Scientist: How does a nanobody grip a site that mixes exposed loop backbone, small hydrophobic patches and scattered charges? The target is a bacterial soluble ligand binding domain-containing protein, possibly just one domain of it.

Target sequence: MQLRDALKQKLAEYAPAAEVSVIVGEVQSFNVSLIGKVQRANRYKLKTPTTVLDLLALAGGFSDFADPDRIVVLRPEPFSVQGRRTGQTYKRLPFNYKKVISAGGESENFALQPGDIVVVP

Starting nanobody: QVQLVESGGGLVQAGGSLRLSCAASGFTFSNKVMHWYRQAPGKEREWVAAILPGGDRTHYADSVKGRFTISRDNAKNTVYLQMNSLKPEDTAVYYCNVKLFDRGGRSYEYWGQGTQVTVSA

The predicted pose of the binder on its target:
């Protein structure tokens, strides 16, 4: 049981109607996957706010013949009908590496979210 | 012609420090992610560290985190690796690396000749 969960459980015993927020000075970790033509394709556990460019860098960069103009982030989104979850789909978020590293392109370097799959063709 | 020239290697006792440099030419350095790799005798080349174009985002392999610091000087087209608290396991040839793109937009890896770091017990 993680420390956060244990604290929530104990505080709920005294104030069950209260929302409890634990500020520990750390961001909750999350997982993303990186697949394709990179040096270290893997499932990454990220502990800090991490952009797509950050992930590509910590993965050792591109391998030979990668196509940085066709990178895509597949972002999971729940699919629901009438408020009932019926499945999961992926939103496709293009990532243009060359634009991101050029002057004025920094806003294209968006942050990763839990369950993102970064595909480098 | 792309060139990466590493320097600053040598023999040092465990617990010591070295600062490696990599002088780059033949490409636009300031907007490239730069990497350090190393290769110990009889082992595969392993990724060590990366620095993003702005110099404020850095990433490290777990084996060197807290001991090594990557930095860059874009005015001098140079990337550095400050290596502190060196261990015999850090003995390797250290290479700097960049991923560039050809006219077809595909990534290619470029490597320096390497600089030997030897850490004695």
């Amino acid at each position: 049981m993680q420390l956060r969960d244990a604290l929530k459980q104990k505080l709920a015993e005294y104030a069950p109607a209260a929302e409890v927020s634990v500020i520990v000075g750390e961001v909750q970790s999350f997982n993303v996957s990186l697949i394709g033509k990179v040096q270290r394709a893997n499932r990454y556990k990220l502990k800090t706010p991490t952009t797509v460019l950050d992930l590509l860098a910590l993965a050792g960069g591109f391998s030979d013949f990668a196509d940085p103009d066709r990178i895509v982030v597949l972002r999971p989104e729940p699919f629901s009908v009438q408020g009932r979850r019926t499945g999961q789909t992926y939103k496709r978020l293009p990532f243009n590496y060359k634009k991101v590293i050029s002057a004025g392109g920094e806003s294209e370097n968006f942050a990763l979210q839990p369950g993102d799959i970064v595909v480098v063709p | 012609q792309v060139q990466l020239v590493e320097s600053g290697g040598g023999l040092v006792q465990a617990g010591g420090s070295l600062r490696l440099s990599c002088a780059a030419s033949g490409f636009t350095f300031s907007n490239k992610v730069m990497h350090w790799y190393r290769q110990a005798p009889g082992k595969e080349r392993e990724w060590v560290a990366a620095i993003l174009p702005g110099g404020d985002r850095t990433h490290y392999a777990d084996s060197v985190k807290g001991r090594f610091t990557i930095s860059r000087d874009n005015a001098k087209n140079t990337v550095y690796l400050q290596m502190n608290s060196l261990k015999p396991e850090d003995t390797a040839v250290y290479y700097c690396n960049v991923k560039l793109f050809d006219r077809g937009g595909r990534s290619y890896e470029y490597w320096g000749q390497g600089t030997q770091v030897t850490v004695s017990a």

Colleague: It needs both close packing and well-placed hydrogen bonds. All structures and binding effects here are computed and would need experimental confirmation. Numbering runs sequentially along each chain, without an antibody scheme.

Scientist: Is the nanobody's K99F/R103E variant a stronger binder than the starting design?

Colleague: No, it is predicted to be far weaker. In CDR3, K99 rests against target G61 and F62. Phenylalanine lies against F62 and S63 instead, and binder S107 and Y108 lose packing. Position 103 has no lasting contact either way, so K99F is the likelier cause, though it is not isolated.

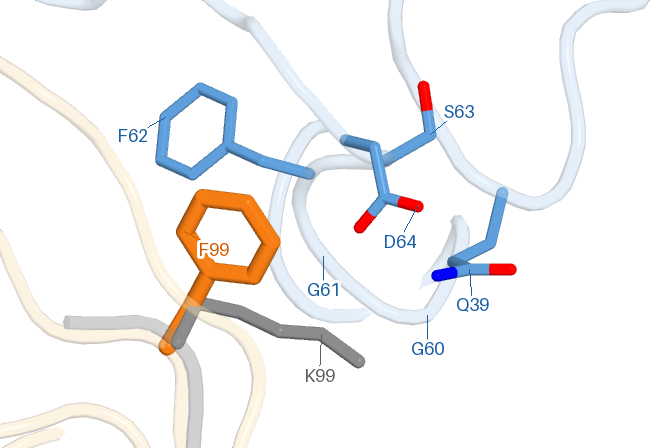
K99F near target G61, F62 and S63, with the old side chain gray, the new one orange and target residues blue. Each close-up shows one of several predicted models, with close polar atoms joined by dashes; some don't hold up in repeat predictions, and the text doesn't count them.

Scientist: Does R103E/Y108K weaken or strengthen the association?

Colleague: It strengthens the predicted association, and both substitutions carry forward in the running best. Binder Y108 lies against target F65, whereas K108 only grazes target D64, and E103 has no steady partner. Lysine may suit that acidic neighbour, but the contacts do not clearly explain the gain or say which substitution supplies it.

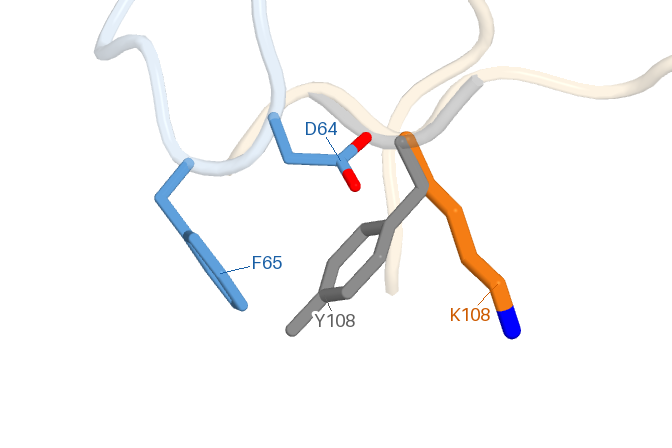
Y108K beside target D64 and F65.

Scientist: In the model, does L52F/F101Q tighten or loosen the complex?

Colleague: It loosens the modelled complex greatly. L52 in CDR2 meets target L53, while F101 in CDR3 nestles among target P68, Y97 and K98. The variant cannot be placed reliably. Crowding at 52 or lost hydrophobic contact at 101 could each contribute.

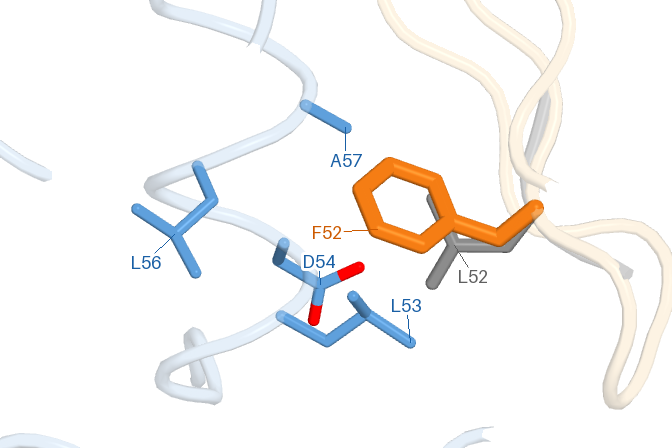
L52F laid onto the earlier pose, near target L53 and A57.

Scientist: Does R57T bind more strongly than the running best?

Colleague: No, predicted binding is much weaker. R57 in CDR2 forms a salt bridge with target D54 and a hydrogen bond to the backbone of target P49. Threonine is short and neutral, so it probably replaces neither, and no dependable pose emerges.

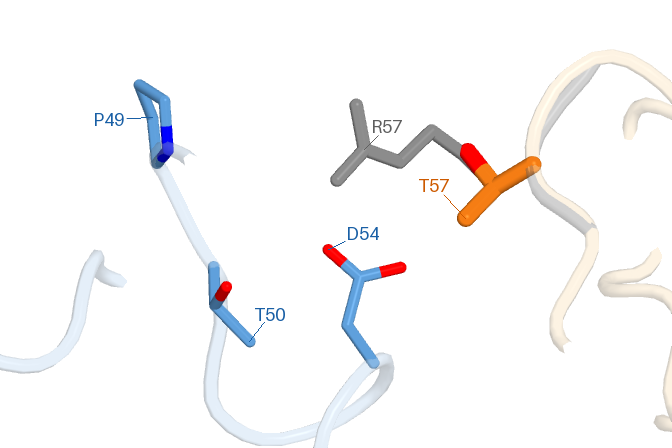
R57T overlaid on the earlier pose, with target P49, T50 and D54.

Scientist: Does S107Y strengthen or weaken the association?

Colleague: It weakens it sharply in the prediction. Binder S107 tucks against target F62 and A66, hydrogen-bonds to the backbone of S63, and pairs its own backbone with those of F65 and A66. With tyrosine the binding geometry is uncertain. A broad, rigid ring may not fit where the chains run so close.

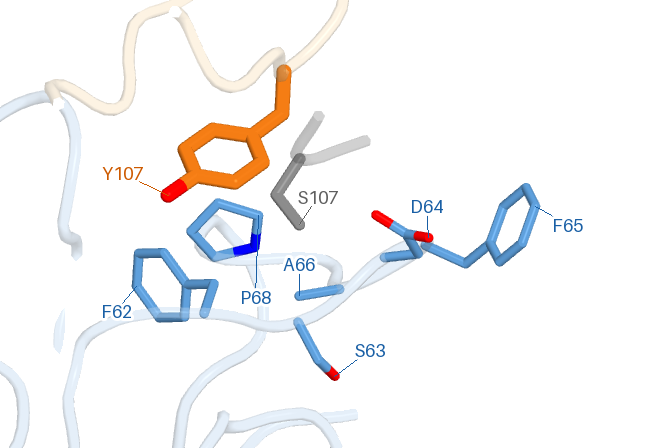
S107Y beside target F62, S63, F65 and A66.

Scientist: Does V33D/K99R tighten or loosen the complex?

Colleague: The computed complex is far looser, with no clear arrangement. V33 in CDR1 touches target A57, while binder K99 lies against target G61 and F62 and bonds to the G60 backbone. Burying aspartate beside a methyl group may be costly, and arginine's wider head may misfit despite keeping the charge. This step cannot separate the two.

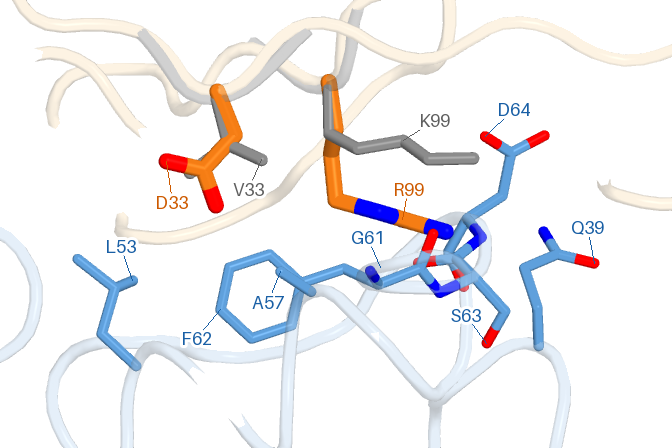
V33D/K99R placed on the earlier pose, near target A57, G61 and F62.

Scientist: Is H35N a stronger binder than the running best?

Colleague: No, it is expected to be far weaker. H35 in CDR1 sits against target A57 and G60, small residues that let a ring approach closely. Asparagine can still form hydrogen bonds but probably fills that space poorly. The variant has no trustworthy pose to check this against.

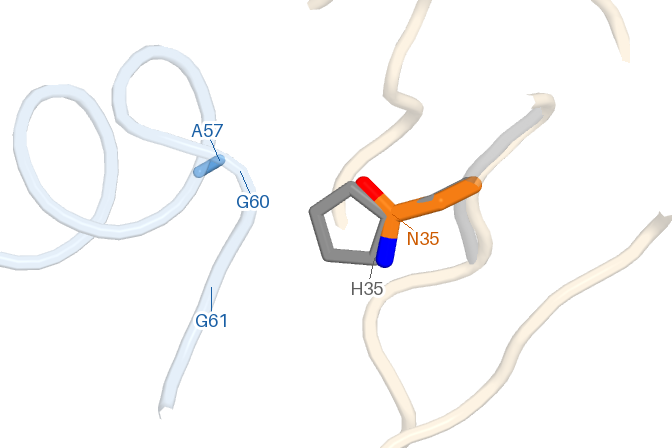
H35N superimposed on the earlier pose, by target A57, G60 and G61.

Scientist: What does F101L/S107T do to the association?

Colleague: It greatly weakens the predicted association, and the binder shifts. L101 keeps target P68 and Y97 but loses K98. T107 keeps its contacts with target F62 and S63 but loses the backbone pairing with F65 and A66. Binder K99 also comes away from F62. The lost pairing plausibly matters, though either substitution could contribute.

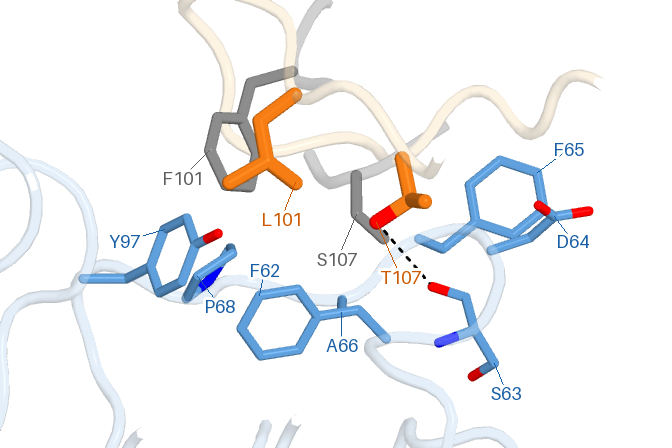
F101L/S107T among target F62, F65, A66, P68 and Y97.

Scientist: In the model, is the complex tighter or looser with H59K?

Colleague: The modelled complex is much looser. H59 in CDR2 hydrogen-bonds to target D54 and leans on both D54 and L58. Lysine near an aspartate sounds attractive, yet no convincing placement results. The ring's shape and bonding direction seem more useful than a positive charge.

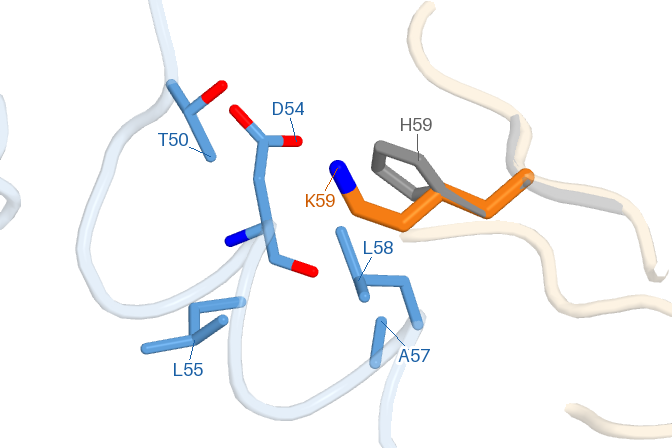
H59K laid over the earlier pose, near target D54 and L58.

Scientist: Does E109Y make a stronger binder?

Colleague: No, a far weaker one by prediction. E109 in CDR3 hydrogen-bonds to target Q39 and, through its backbone, to target D64, whose negative charge lies close to its own. Tyrosine removes that repulsion, keeps Q39 and bonds to the target's F62 backbone. However, the pose moves and binder K99 loses its hold on target G60 and G61, suggesting that the ring fits only at its neighbours' expense.

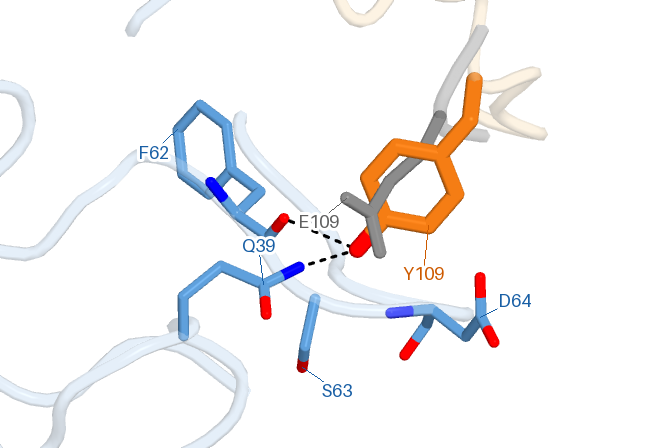
E109Y with target Q39, F62 and D64.

Scientist: Does A50D weaken or strengthen the association?

Colleague: It weakens the computed association severely, leaving the pose unresolved. A50 in CDR2 meets target A57 in a small nonpolar contact. Aspartate probably crowds it and has to shed water without a compensating partner.

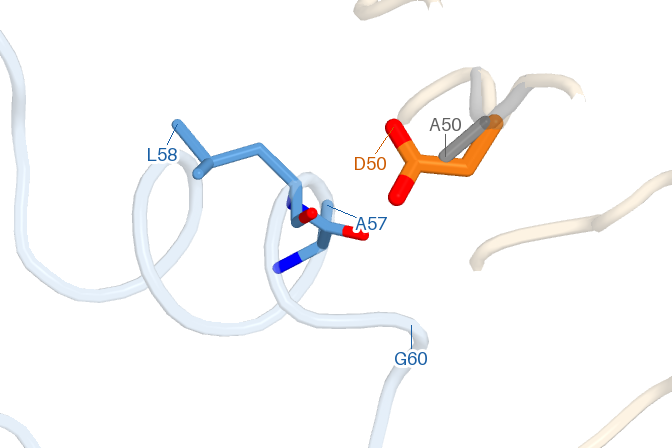
A50D overlaid on the earlier pose, beside target A57, L58 and G60.

Scientist: Does S107T by itself tighten or loosen the complex?

Colleague: It loosens the modelled complex greatly. Serine fits closely along the target loop from F62 to A66, whereas threonine yields no reliable pose. The hydroxyl remains, so the added methyl, branching next to the backbone, is the likely obstacle. This could suffice to explain the loss with F101L/S107T.

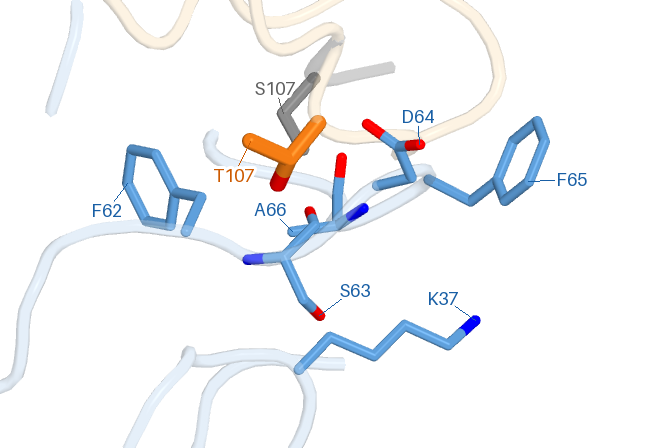
S107T placed on the earlier pose, near target F62, S63, F65 and A66.

Scientist: Is F101T/G105L stronger than the running best?

Colleague: No, its predicted binding is far weaker, and its placement is uncertain. Threonine offers less surface than F101 to target P68, Y97 and K98. G105 in CDR3 only brushes target A66, P68 and K98, but leucine might crowd them or restrict the binder's loop. Either could be responsible.

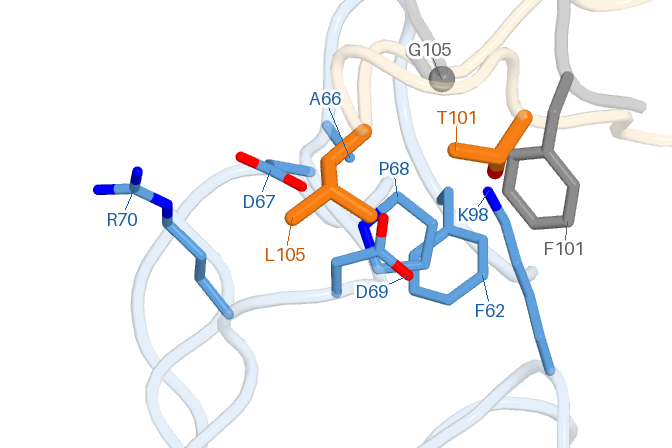
F101T/G105L superimposed on the earlier pose, by target A66, P68 and K98.

Scientist: Does E109N weaken or strengthen the association?

Colleague: It strengthens the predicted association and joins R103E/Y108K in the running best. Asparagine gives up target Q39 but keeps the backbone bond to target D64, adding hydrogen bonds to D64 and the F62 backbone. Binder R106 also gains a salt bridge with target D67. Since tyrosine removes the charge too, the benefit probably depends on a compact amide that turns a repelling neighbour into a partner.

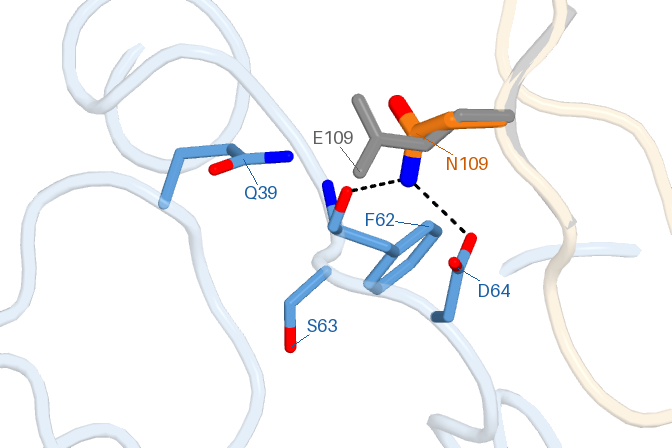
E109N with target Q39, F62 and D64.

Scientist: In the model, does F101N/S107M tighten or loosen the complex?

Colleague: Neither, as predicted binding is about the same, so the running best stays. N101 loses target F62 and Y97 and only skims P68 and K98. M107 loses serine's side-chain hydrogen bonds but preserves the backbone pairing and reaches target P68. Binder R106 loses its salt bridge. Flexible, unbranched methionine may replace some of the missing ring's packing, so size alone does not seem to govern position 107.

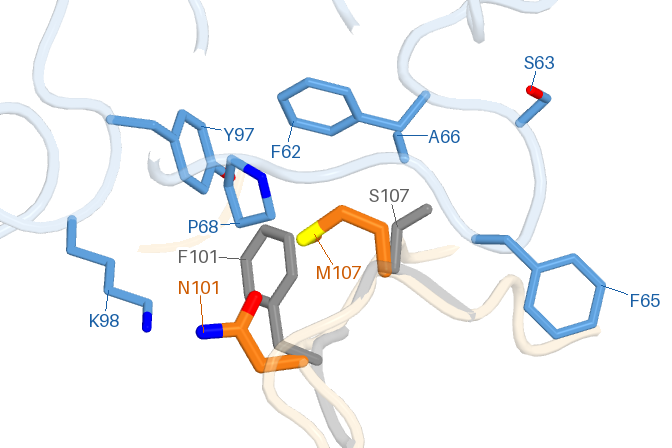
F101N/S107M among target F62, A66, P68, Y97 and K98.

Scientist: Is V33Y/R106L a stronger binder than the running best?

Colleague: No, it is predicted to be much weaker, with no settled pose. Binder V33 now only lightly touches target L53, A57 and Y97. R106 in CDR3 lies along target F65, bonds to its backbone and pairs with D67. Leucine would ease repulsion from target K37 but forfeit those polar bonds, while tyrosine may overfill position 33. Their separate effects are unknown.

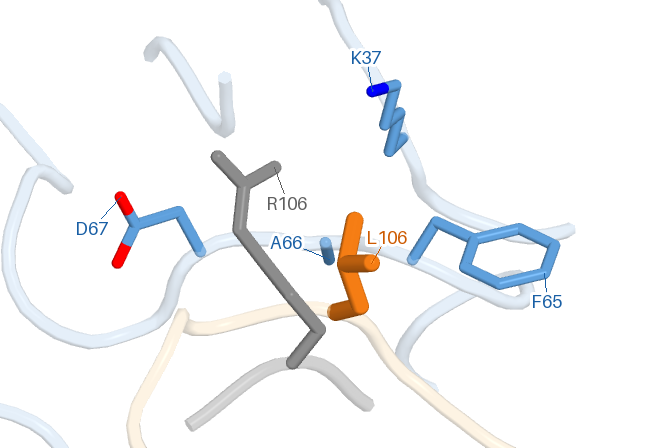
R106L laid onto the earlier pose, near target K37, F65 and D67.

Scientist: Which design is best overall?

Colleague: R103E/Y108K/E109N, which has a confidently modelled interface and is predicted to bind far better than the start.

Its sequence: QVQLVESGGGLVQAGGSLRLSCAASGFTFSNKVMHWYRQAPGKEREWVAAILPGGDRTHYADSVKGRFTISRDNAKNTVYLQMNSLKPEDTAVYYCNVKLFDEGGRSKNYWGQGTQVTVSA

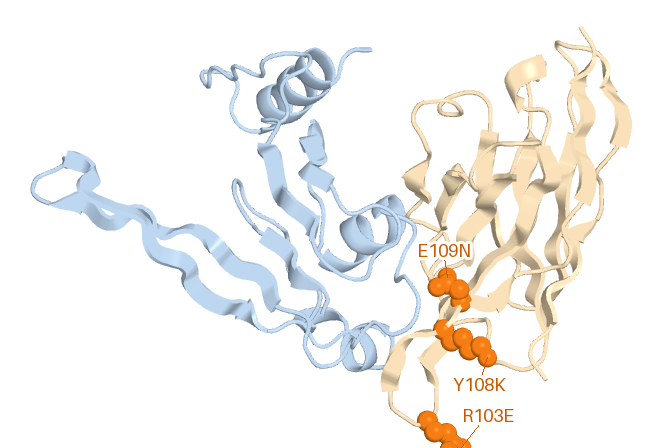
The whole final complex, with the target pale blue, the binder pale orange and the R103E/Y108K/E109N side chains as orange spheres.

Scientist: So what does this target want from a binder?

Colleague: Around the target helix bearing L53, D54, A57 and L58, the predictions favor a close fit: histidine at binder 35, a small nonpolar residue at 50, and arginine at 57 with histidine at 59 to engage D54. Binder L52 and framework W47 add packing, and framework Y37 bonds to the target's G60 backbone, though none of these is varied alone.

Along the target loop from G60 to P68, they favor hydrogen bonds to exposed backbone, supplied by binder K99, R106, S107 and a compact neutral amide at 109. Binder F101 covers the neighbouring hydrophobic patch, although asparagine there with methionine at 107 does about as well. E103 and K108 are favored as a pair.

The predictions argue against putting an acid at 50, shortening 35 or 57, trading the ring at 59 for lysine, placing threonine at 107, or introducing tyrosine at 107 or 109.